# Mutating a nanobody against a peptidase S24/S26A/S26B/S26C domain protein

The target is a peptidase S24/S26A/S26B/S26C domain-containing protein from Burkholderiaceae, possibly a single domain of it.

Target sequence: MDEFVYVPRYDLQETATGLWPDDEKAKFTMAFRRYWVENYLHARPEDLSVLRVHGDSMYPVLHDGDNILINHAFTSPQDGIYVIRVDGQVLVKRLQRLHGPFLRVISANPDYPPYEVPIEDANDQRGFAVIGRVV

Starting nanobody, numbered sequentially along the chain: QVKLQQSGGGLVQPGGSLRLSCAASESISSFDYLGWYRQAPGNQRELVATINSRGRAAYADSVKGRFTISRDNAKNTVYLQMNNLEPGDTAVYYCNLLRYGEDPESSRYWGQGTQVTVSS

Structure prediction before any mutation:
């Protein structure tokens, strides 16, 4: 069992067509200690990806050019930061579970007002989809 | 700039019905969500009903079974049929249209508000 795991890394702009790239299309990998991934994150390495952030909608929490670690096992939204696909575009947002059947989509940057969508639409292939949780 | 014109509110007795209308200045078929919010005095604005571009509706628990959202693409109008109204439904109702775009271009558009009052 290797001391390190290698996680594929993608650029957000290269996913601008709204499709998550195949694992073999990653530009390179990033190494993480296996112990940390398994024992602190409680994650399987095969569920992880690294994504380079583009844009400022999560400023100041995330900056353009930041690398974020995504766990694709978490696609049922709870409170937290997630990678989502909206109308073919891959975005990073805070999701908040509201009372009732609604989910609030929140940018850290106040120039981007929040909005609400039905939770059932989180599995809709075309409009809104949750890709994974930022860890 | 999309403009929304609301109509159809008013005063009604408990158990009564009202139909709210929201007419858009451009095609509503270009929006990802059409919805109705309400705000009672002293409360935050809450989402009451929404309908997505495929026609699937979702409702707040407090109105499910009594309210129905619908759309008429030919008239560029979204409706809220409100049946069995209760005093707790008293609020200003706002229509809202949401169109996704690139960050920073995601857009929400609000109507002017329509008062609904339910009292004896």
């Amino acid at each position: 069992m290797d001391e390190f795991v290698y996680v594929p890394r993608y650029d957000l702009q290269e996913t601008a067509t709204g499709l998550w790239p195949d694992d073999e299309k990653a530009k390179f990998t990033m190494a993480f200690r296996r112990y940390w991934v398994e024992n602190y994150l409680h994650a399987r390495p095969e569920d992880l990806s690294v994504l380079r952030v583009h844009g400022d909608s999560m400023y100041p929490v995330l900056h353009d050019g930041d690398n974020i670690l995504i766990n694709h096992a978490f696609t049922s939204p709870q409170d937290g930061i997630y990678v989502i696909r909206v109308d073919g575009q891959v975005l990073v947002k805070r999701l908040q579970r509201l009372h009732g059947p609604f989910l609030r989509v929140i940018s850290a940057n106040p120039d981007y007002p929040p909005y609400e969508v039905p939770i059932e639409d989180a599995n809709d292939q075309r409009g809104f989809a949750v890709i994974g949780r930022v860890v | 700039q999309v403009k929304l014109q609301q109509s159809g509110g008013g005063l009604v007795q408990p158990g009564g019905s009202l139909r709210l209308s929201c007419a858009a200045s451009e095609s509503i078929s270009s929006f990802d969500y059409l919805g109705w919010y309400r705000q009672a005095p002293g409360n935050q604005r809450e989402l009451v009903a929404t309908i997505n571009s495929r026609g699937r509706a979702a409702y707040a628990d407090s109105v499910k079974g009594r309210f129905t959202i619908s759309r008429d693409n030919a008239k560029n109008t979204v409706y809220l049929q409100m049946n069995n109204l209760e005093p707790g439904d008293t609020a200003v109702y706002y229509c809202n249209l949401l169109r996704y775009g690139e960050d920073p271009e995601s857009s929400r558009y609000w109507g002017q508000g329509t008062q609904v009052t339910v009292s004896s």

Every structure and every effect on binding described here is computed, not measured.

## Design 1: serine in place of Glu102, tyrosine in place of Asp103, glycine in place of Pro104

Problem: How do these three neighboring CDR3 mutations compare with the starting nanobody?

Solution: The design is a better predicted binder and becomes the parent. Glu102 and Pro104 rested against target Gln89 and Tyr112, respectively, whereas their small replacements only graze the surface. In exchange, the backbones of binder Gly101 and Tyr103 hydrogen-bond to target Gln89, and binder Ser106 settles against target Tyr115. A more pliable loop may fit better here, though no single mutation can take the credit.

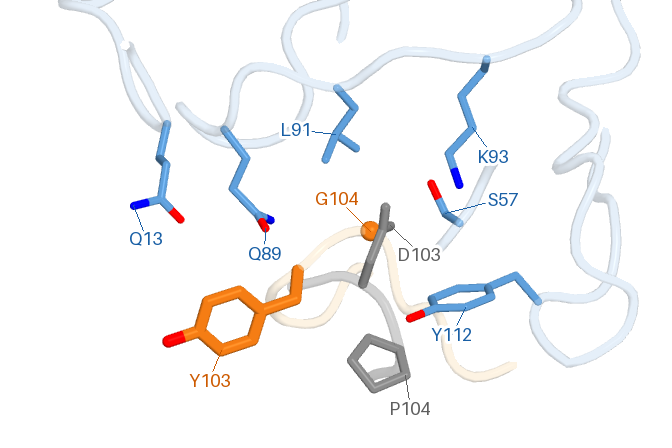
Tyrosine in place of Asp103 and glycine in place of Pro104 near target Gln89, Leu91, Lys93 and Tyr112, with old side chains gray, new ones orange and target residues blue. Here and below, any dashes link polar atoms that lie close in one sampled model; some don't hold up in repeat predictions, and the text doesn't count them.

## Design 2: isoleucine in place of Tyr33, asparagine in place of Arg56, tyrosine in place of Gly104

Problem: What follows from one mutation in each of CDR1, CDR2 and CDR3?

Solution: The modelled interaction gets weaker, so the parent stays. Tyr33 lay against target Val117, Pro118 and Asp121 and hydrogen-bonded to the last, while isoleucine keeps only Pro118. Arg56 formed salt bridges with target Glu120 and Asp121, but the shorter, neutral asparagine finds no lasting partner. Tyr104 does meet target Tyr112, which apparently cannot offset the losses at the acidic helix.

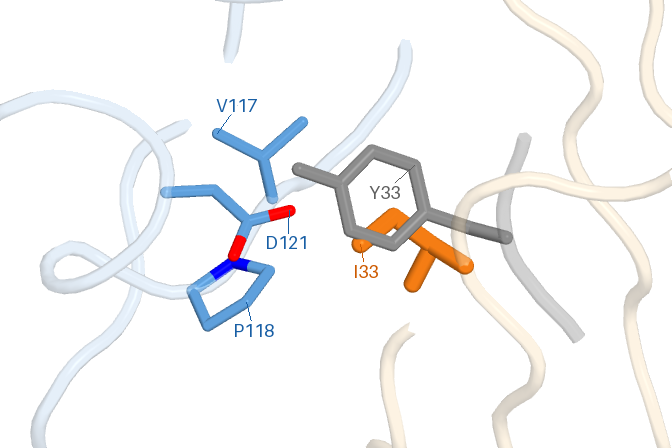
Isoleucine in place of Tyr33, with target Val117, Pro118 and Asp121.

## Design 3: proline in place of Arg54, phenylalanine in place of Tyr103

Problem: What happens when CDR2 gains a proline and CDR3 loses a hydroxyl?

Solution: This is a poorer predicted binder, and it is set aside. Position 54 has no stable contact before or after, and Phe103 retains the backbone hydrogen bond to target Gln89. The contacts do not explain the result.

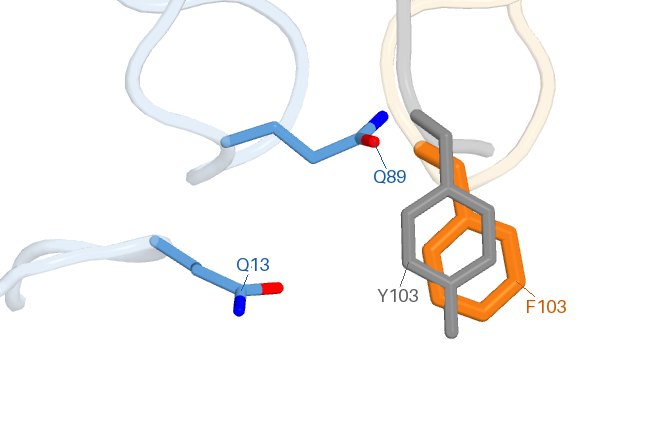
Phenylalanine in place of Tyr103, with target Gln13 and Gln89.

## Design 4: aspartate in place of Asn52, phenylalanine in place of Tyr59, arginine in place of Gly101

Problem: How does the parent respond to two mutations in CDR2 and one in CDR3?

Solution: The modelled interaction gets much weaker, and the parent is kept. Asn52 hydrogen-bonded to target Asp121, but aspartate loses that contact, plausibly because the two carboxylates repel. Binder Thr50 also leaves target Pro118, although binder Arg56 gains a salt bridge with target Asp124. Phe59 remains peripheral, and Arg101 preserves the backbone bond to target Gln89.

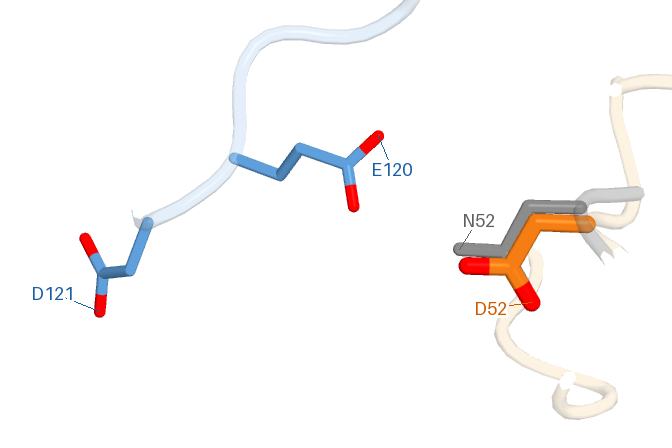
Aspartate in place of Asn52, with target Glu120 and Asp121.

## Design 5: leucine in place of Tyr33, leucine in place of Tyr100, valine in place of Arg108

Problem: What do aliphatic side chains do at these CDR1 and CDR3 positions?

Solution: They give a poorer predicted binder, which is not carried forward. Leu33 still covers target Val117 and Pro118 but cannot hydrogen-bond to Asp121. Leu100 keeps target Val86 and Tyr115 while losing Asp87. Arg108 hydrogen-bonded to the backbone of target Pro114, lay on Tyr115 and paired with Glu116, whereas valine merely rests on Pro113. Hydrophobic contact seems an incomplete substitute for these polar bonds.

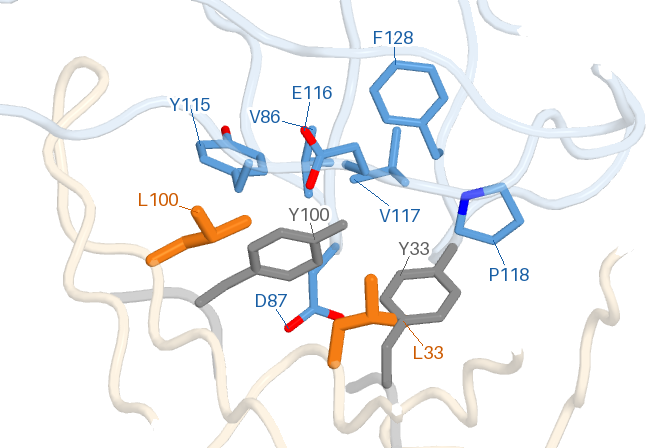
Leucine in place of both Tyr33 and Tyr100, with target Val86, Asp87 and Tyr115 through Pro118.

## Design 6: phenylalanine in place of Tyr33, glycine in place of Ser102, tryptophan in place of Arg108

Problem: How does this combination of one CDR1 and two CDR3 mutations fare?

Solution: It is a far poorer predicted binder, and the parent stands. The complex cannot be modelled reliably, so the new contacts are unknown. Phenylalanine lacks the hydroxyl that could bond to target Asp121, and tryptophan lacks the charge that paired with target Glu116. Either could matter, as could glycine loosening the loop near target Gln89.

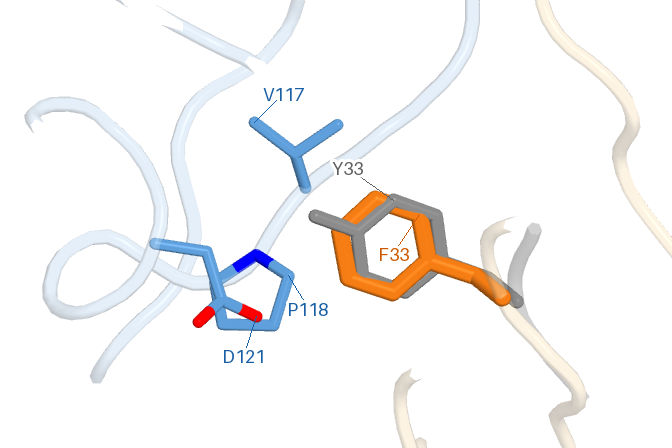
Phenylalanine in place of Tyr33, with target Val117, Pro118 and Asp121.

## Design 7: glutamine in place of Arg56, tryptophan in place of Ala58

Problem: What is the effect of removing a charge and adding bulk within CDR2?

Solution: The modelled interaction gets much weaker, and both mutations are dropped. No dependable placement emerges for the nanobody. Glutamine cannot reproduce the salt bridges from Arg56 to target Glu120 and Asp121. Ala58 sat directly against target Pro118, where an indole ring may not fit.

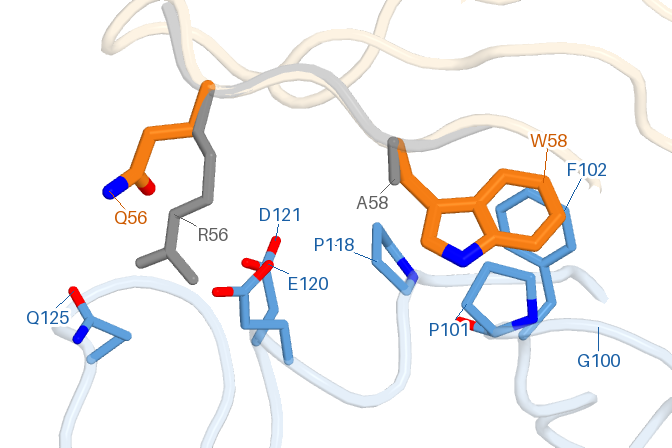
Glutamine in place of Arg56 and tryptophan in place of Ala58, laid onto the parent's pose near target Phe102, Pro118, Glu120 and Asp121.

## Design 8: proline in place of Ala57, phenylalanine in place of Tyr100, glutamine in place of Arg108

Problem: Where does one CDR2 mutation combined with two in CDR3 leave the design?

Solution: The modelled interaction is essentially unchanged, so the parent remains. Position 57 stays clear of the target. Phe100 loses target Asp87 but keeps Val86 and Tyr115. Gln108 gives up arginine's contacts with target Tyr115 and Glu116 yet retains the hydrogen bond to the Pro114 backbone. The salt bridge from position 108 therefore looks dispensable in this setting.

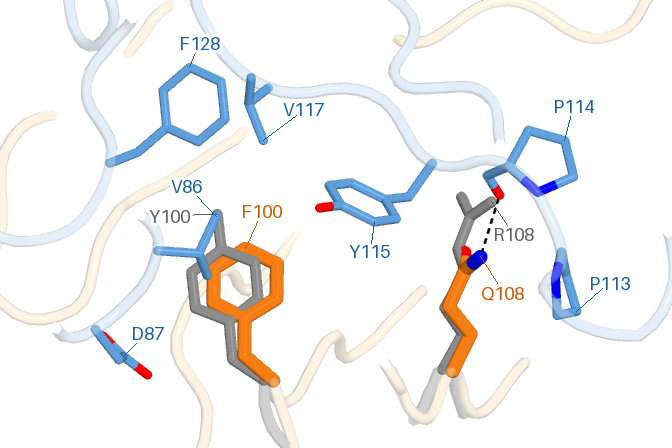
Phenylalanine in place of Tyr100 and glutamine in place of Arg108, with target Val86, Asp87, Pro114 and Tyr115.

## Design 9: arginine in place of Asp32, proline in place of Ser106

Problem: What comes of a charge reversal in CDR1 together with a proline in CDR3?

Solution: The modelled interaction gets stronger, and this design is the new parent. Asp32 had no stable partner, whereas arginine forms a salt bridge with target Glu120. Binder Tyr33 moves its hydrogen bond from target Asp121 to Glu120. Pro106 lies on target Tyr115 as serine did, and neighboring binder Glu105 gains a salt bridge with target Lys93. Better charge matching and a stiffer loop may both contribute.

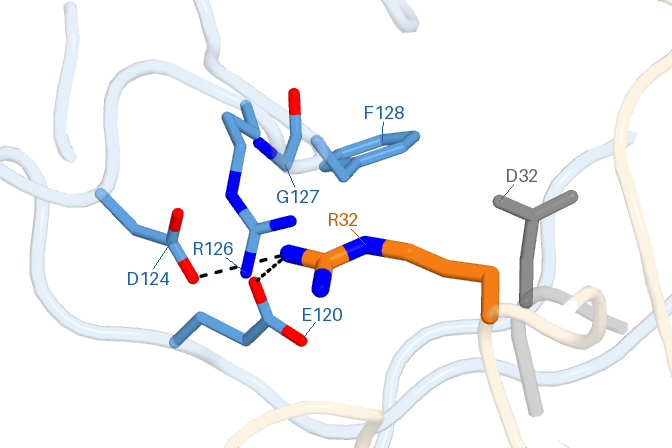
Arginine in place of Asp32, with target Glu120, Asp124 and Arg126.

## Design 10: histidine in place of Tyr100, asparagine in place of Glu105, lysine in place of Arg108

Problem: How do three polar replacements in CDR3 compare with the parent?

Solution: The result is a far poorer predicted binder and is discarded. His100 keeps target Val86 and Tyr115, even adding a hydrogen bond to the latter. Asn105 stays on target Tyr112 but loses the salt bridge with Lys93. Lys108 still bonds to the target Pro114 backbone but does not pair with Glu116. Since design 8 tolerated losing that pair, suspicion falls more on the Lys93 bridge or the smaller, more polar ring at 100.

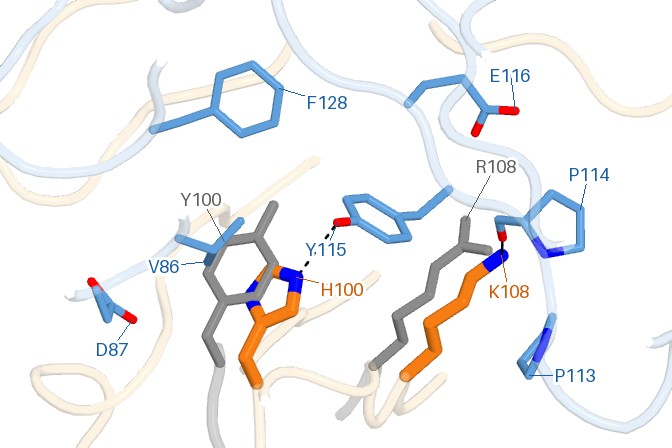
Histidine in place of Tyr100 and lysine in place of Arg108, with target Val86, Pro114, Tyr115 and Glu116.

## Design 11: asparagine in place of Ala58, lysine in place of Tyr103

Problem: What do an amide in CDR2 and a positive charge in CDR3 bring?

Solution: The modelled interaction gets much weaker, leaving the parent in place. The docking is too uncertain to assign new contacts. Ala58 brushed target Pro101, Phe102 and Pro118, a nonpolar patch that may suit a larger, polar amide poorly. Tyr103 only skimmed target Gln89 and Leu91, and lysine there might be repelled by nearby target Lys93.

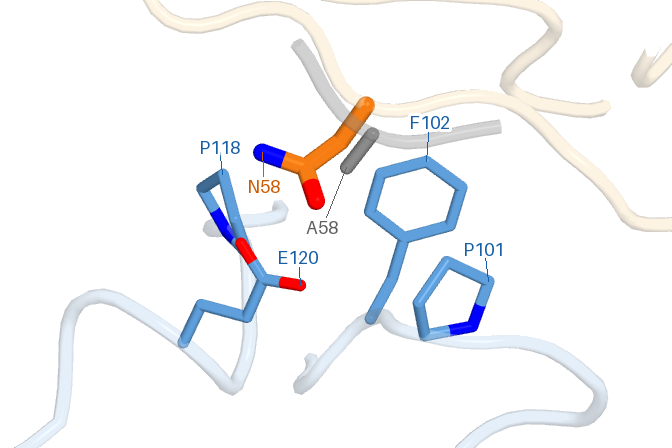
Asparagine in place of Ala58, with target Pro101, Phe102, Pro118 and Glu120.

## Design 12: asparagine in place of Tyr59, asparagine in place of Leu98, glycine in place of Ser102

Problem: How does the design fare with these replacements, one in CDR2 and two in CDR3?

Solution: It is a far poorer predicted binder and goes no further. The model settles on no trustworthy arrangement. In the parent, Leu98 lay against target Tyr115, a hydrophobic contact that asparagine would probably make badly. Tyr59 was marginal to the interface. Ser102 bonded to target Gln89 through its backbone, which glycine might leave too mobile.

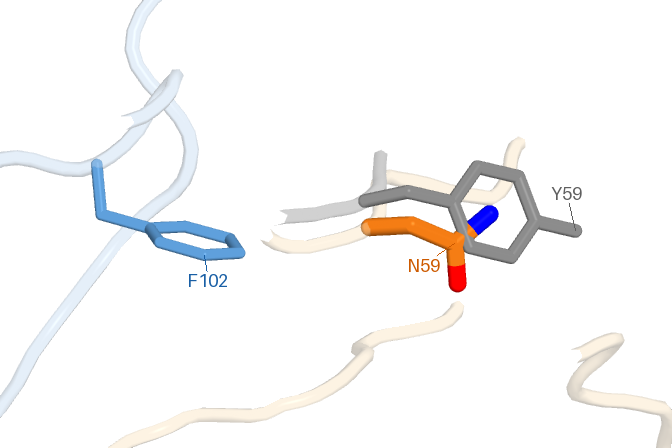
Asparagine in place of Tyr59, with target Phe102.

## Design 13: lysine in place of Arg32, serine in place of Tyr33, phenylalanine in place of Tyr100

Problem: What happens when two adjacent CDR1 residues change along with one in CDR3?

Solution: The modelled interaction gets much weaker, so the parent is retained. The nanobody shifts on the target. Ser33 loses all of tyrosine's contacts with target Val117, Pro118 and Glu120. Lys32 lies against target Asp87 instead of pairing with Glu120, and the bridge from binder Glu105 to target Lys93 breaks. Phe100 adds target Gln89 and Leu91 to its contacts. Because design 8 tolerated that phenylalanine, the CDR1 mutations are the likelier cause.

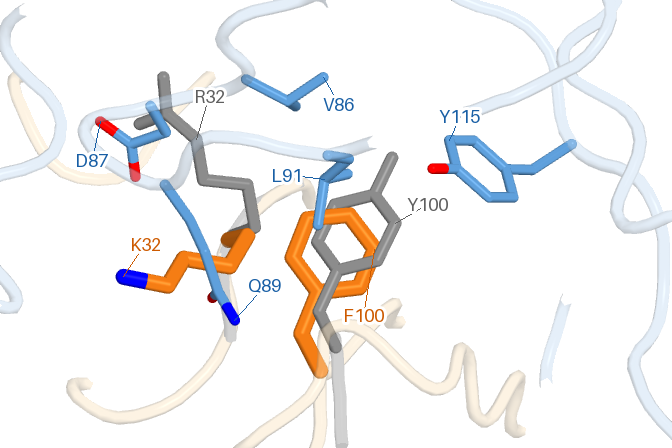
Phenylalanine in place of Tyr100 and lysine in place of Arg32, with the parent laid onto the new pose near target Val86, Asp87, Gln89, Leu91 and Tyr115.

## Design 14: tyrosine in place of Asn52, phenylalanine in place of Ala58

Problem: What is the effect of two new aromatic rings in CDR2?

Solution: They make a far poorer predicted binder, and neither is kept. No credible complex is found. Asn52 lightly touched target Glu120 and Asp124, while Ala58 skirted target Pro101, Phe102 and Pro118. Light contact need not mean spare room, and the rings may crowd these surfaces.

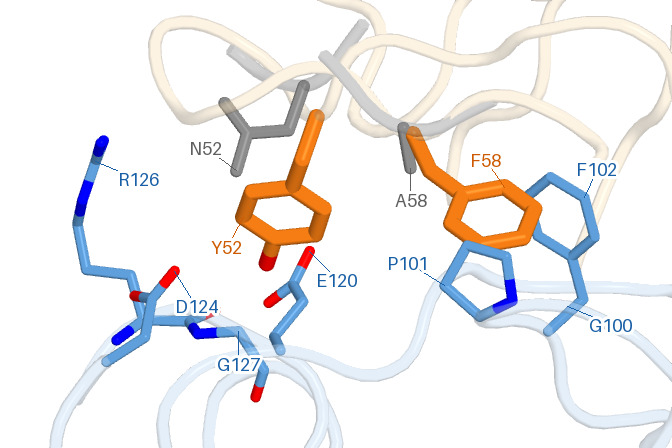
Tyrosine in place of Asn52 and phenylalanine in place of Ala58, laid onto the parent's pose near target Pro101, Phe102, Glu120 and Asp124.

## Design 15: aspartate in place of Tyr103, glutamine in place of Arg108

Problem: What follows when two mutations make CDR3 more negative?

Solution: This is a better predicted binder, and it takes over as the parent. Asp103, the starting residue, skims target Gln89 and Leu91 just as tyrosine did. Gln108 keeps only the hydrogen bond to the target Pro114 backbone. Elsewhere, binder Tyr33 returns from target Glu120 to Asp121, and binder Thr50 regains target Pro118. Both shifts also occurred in design 10, so the contacts do not clearly account for the gain. A more negative loop might suit the vicinity of target Lys93.

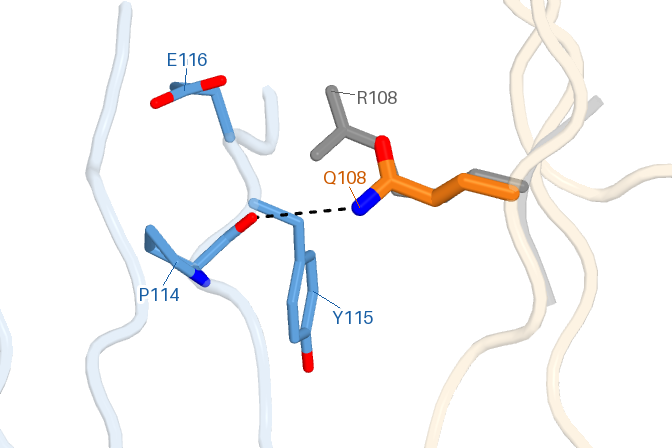
Glutamine in place of Arg108, with target Pro114, Tyr115 and Glu116.

## Design 16: threonine in place of Tyr100, alanine in place of Ser102

Problem: How do two smaller side chains in CDR3 affect the design?

Solution: The modelled interaction gets weaker, and the parent is unchanged. Tyr100 spanned target Val86 and Tyr115 and hydrogen-bonded to the latter. Threonine keeps Val86 and bonds to target Asp87 but no longer reaches Tyr115. Ala102 grazes target Gln89 as serine did, so the lost ring contact is the more plausible explanation.

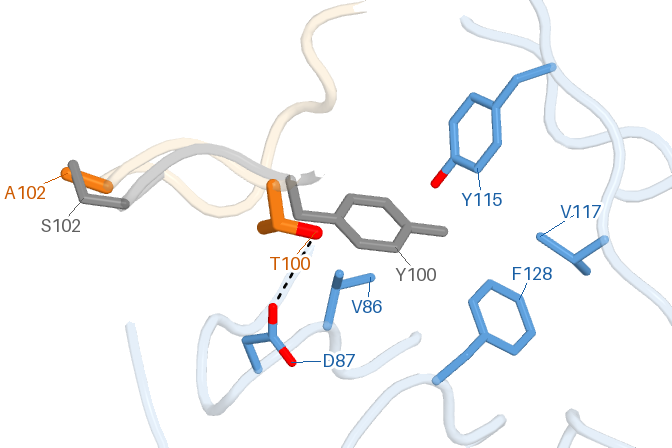
Threonine in place of Tyr100 and alanine in place of Ser102, with target Val86, Asp87 and Tyr115.

## Design 17: valine in place of Arg54, phenylalanine in place of Tyr59, proline in place of Tyr100

Problem: What do these nonpolar replacements, two in CDR2 and one in CDR3, do?

Solution: They yield a poorer predicted binder, which is not adopted. Val54 rests against target Arg126, removing a like-charge encounter but also a salt bridge with target Asp124. Binder Arg56 loses its bridge to target Glu120, while Phe59 stays marginal. Pro100 gives up target Val86 and Tyr115 and only brushes Asp87. The lost charge pairs and lost packing probably both count.

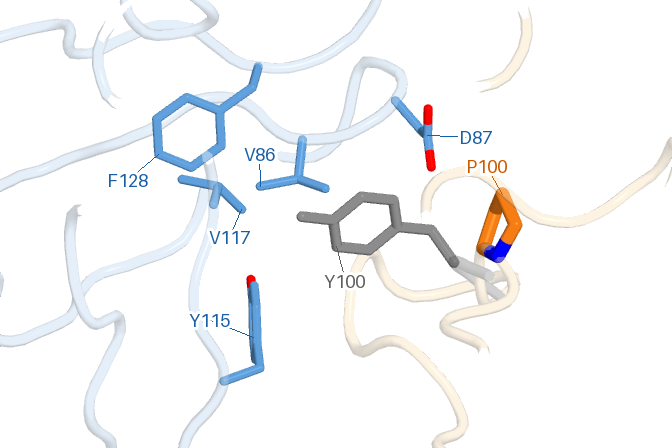
Proline in place of Tyr100, with target Val86, Asp87 and Tyr115.

## What this target wants from a binder

Design 15 is the best overall and a far better predicted binder than the start, with a confidently modelled interface. It carries arginine in place of Asp32, serine in place of Glu102, glycine in place of Pro104, proline in place of Ser106 and glutamine in place of Arg108.

Final sequence: QVKLQQSGGGLVQPGGSLRLSCAASESISSFRYLGWYRQAPGNQRELVATINSRGRAAYADSVKGRFTISRDNAKNTVYLQMNNLEPGDTAVYYCNLLRYGSDGEPSQYWGQGTQVTVSS

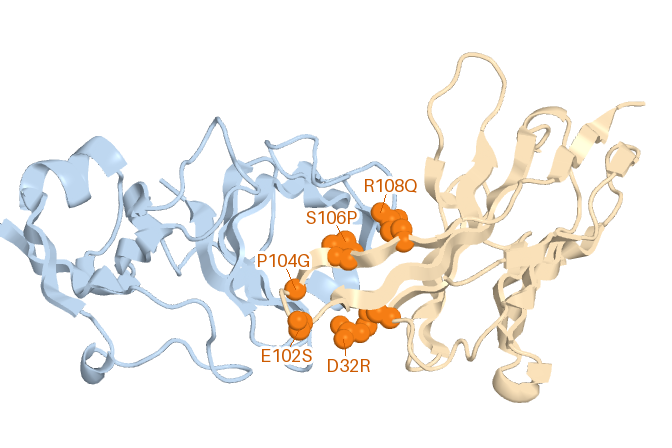
The whole final complex, with the target pale blue, the binder pale orange and the side chains that differ from the start as orange spheres.

Mutations always came in groups, so preferences at single positions are inferences. The predictions favor covering the target strand from Tyr115 to Pro118. Binder Tyr33 supplies a ring for Val117 and Pro118, plus a hydrogen bond to Asp121. Binder Leu98, Tyr100 and Pro106 gather on target Tyr115, with position 100 best served by tyrosine or possibly phenylalanine. In the framework, binder Tyr37 bonds to target Glu116 and binder Leu47 meets target Phe102.

Around this core, the predictions favor complementary charges. In the final model, binder Arg32, Arg54 and Arg56 pair with target Asp87, Asp124 and Glu120, respectively, and binder Glu105 pairs with target Lys93. Binder position 108 appears to need a hydrogen-bond donor for the target Pro114 backbone, and neutral glutamine suffices.

In the binder, the predictions argue against anything larger than alanine at 58, aspartate or tyrosine at 52, glycine at 102, small side chains at 100, and giving up Tyr33, Arg56 or Glu105.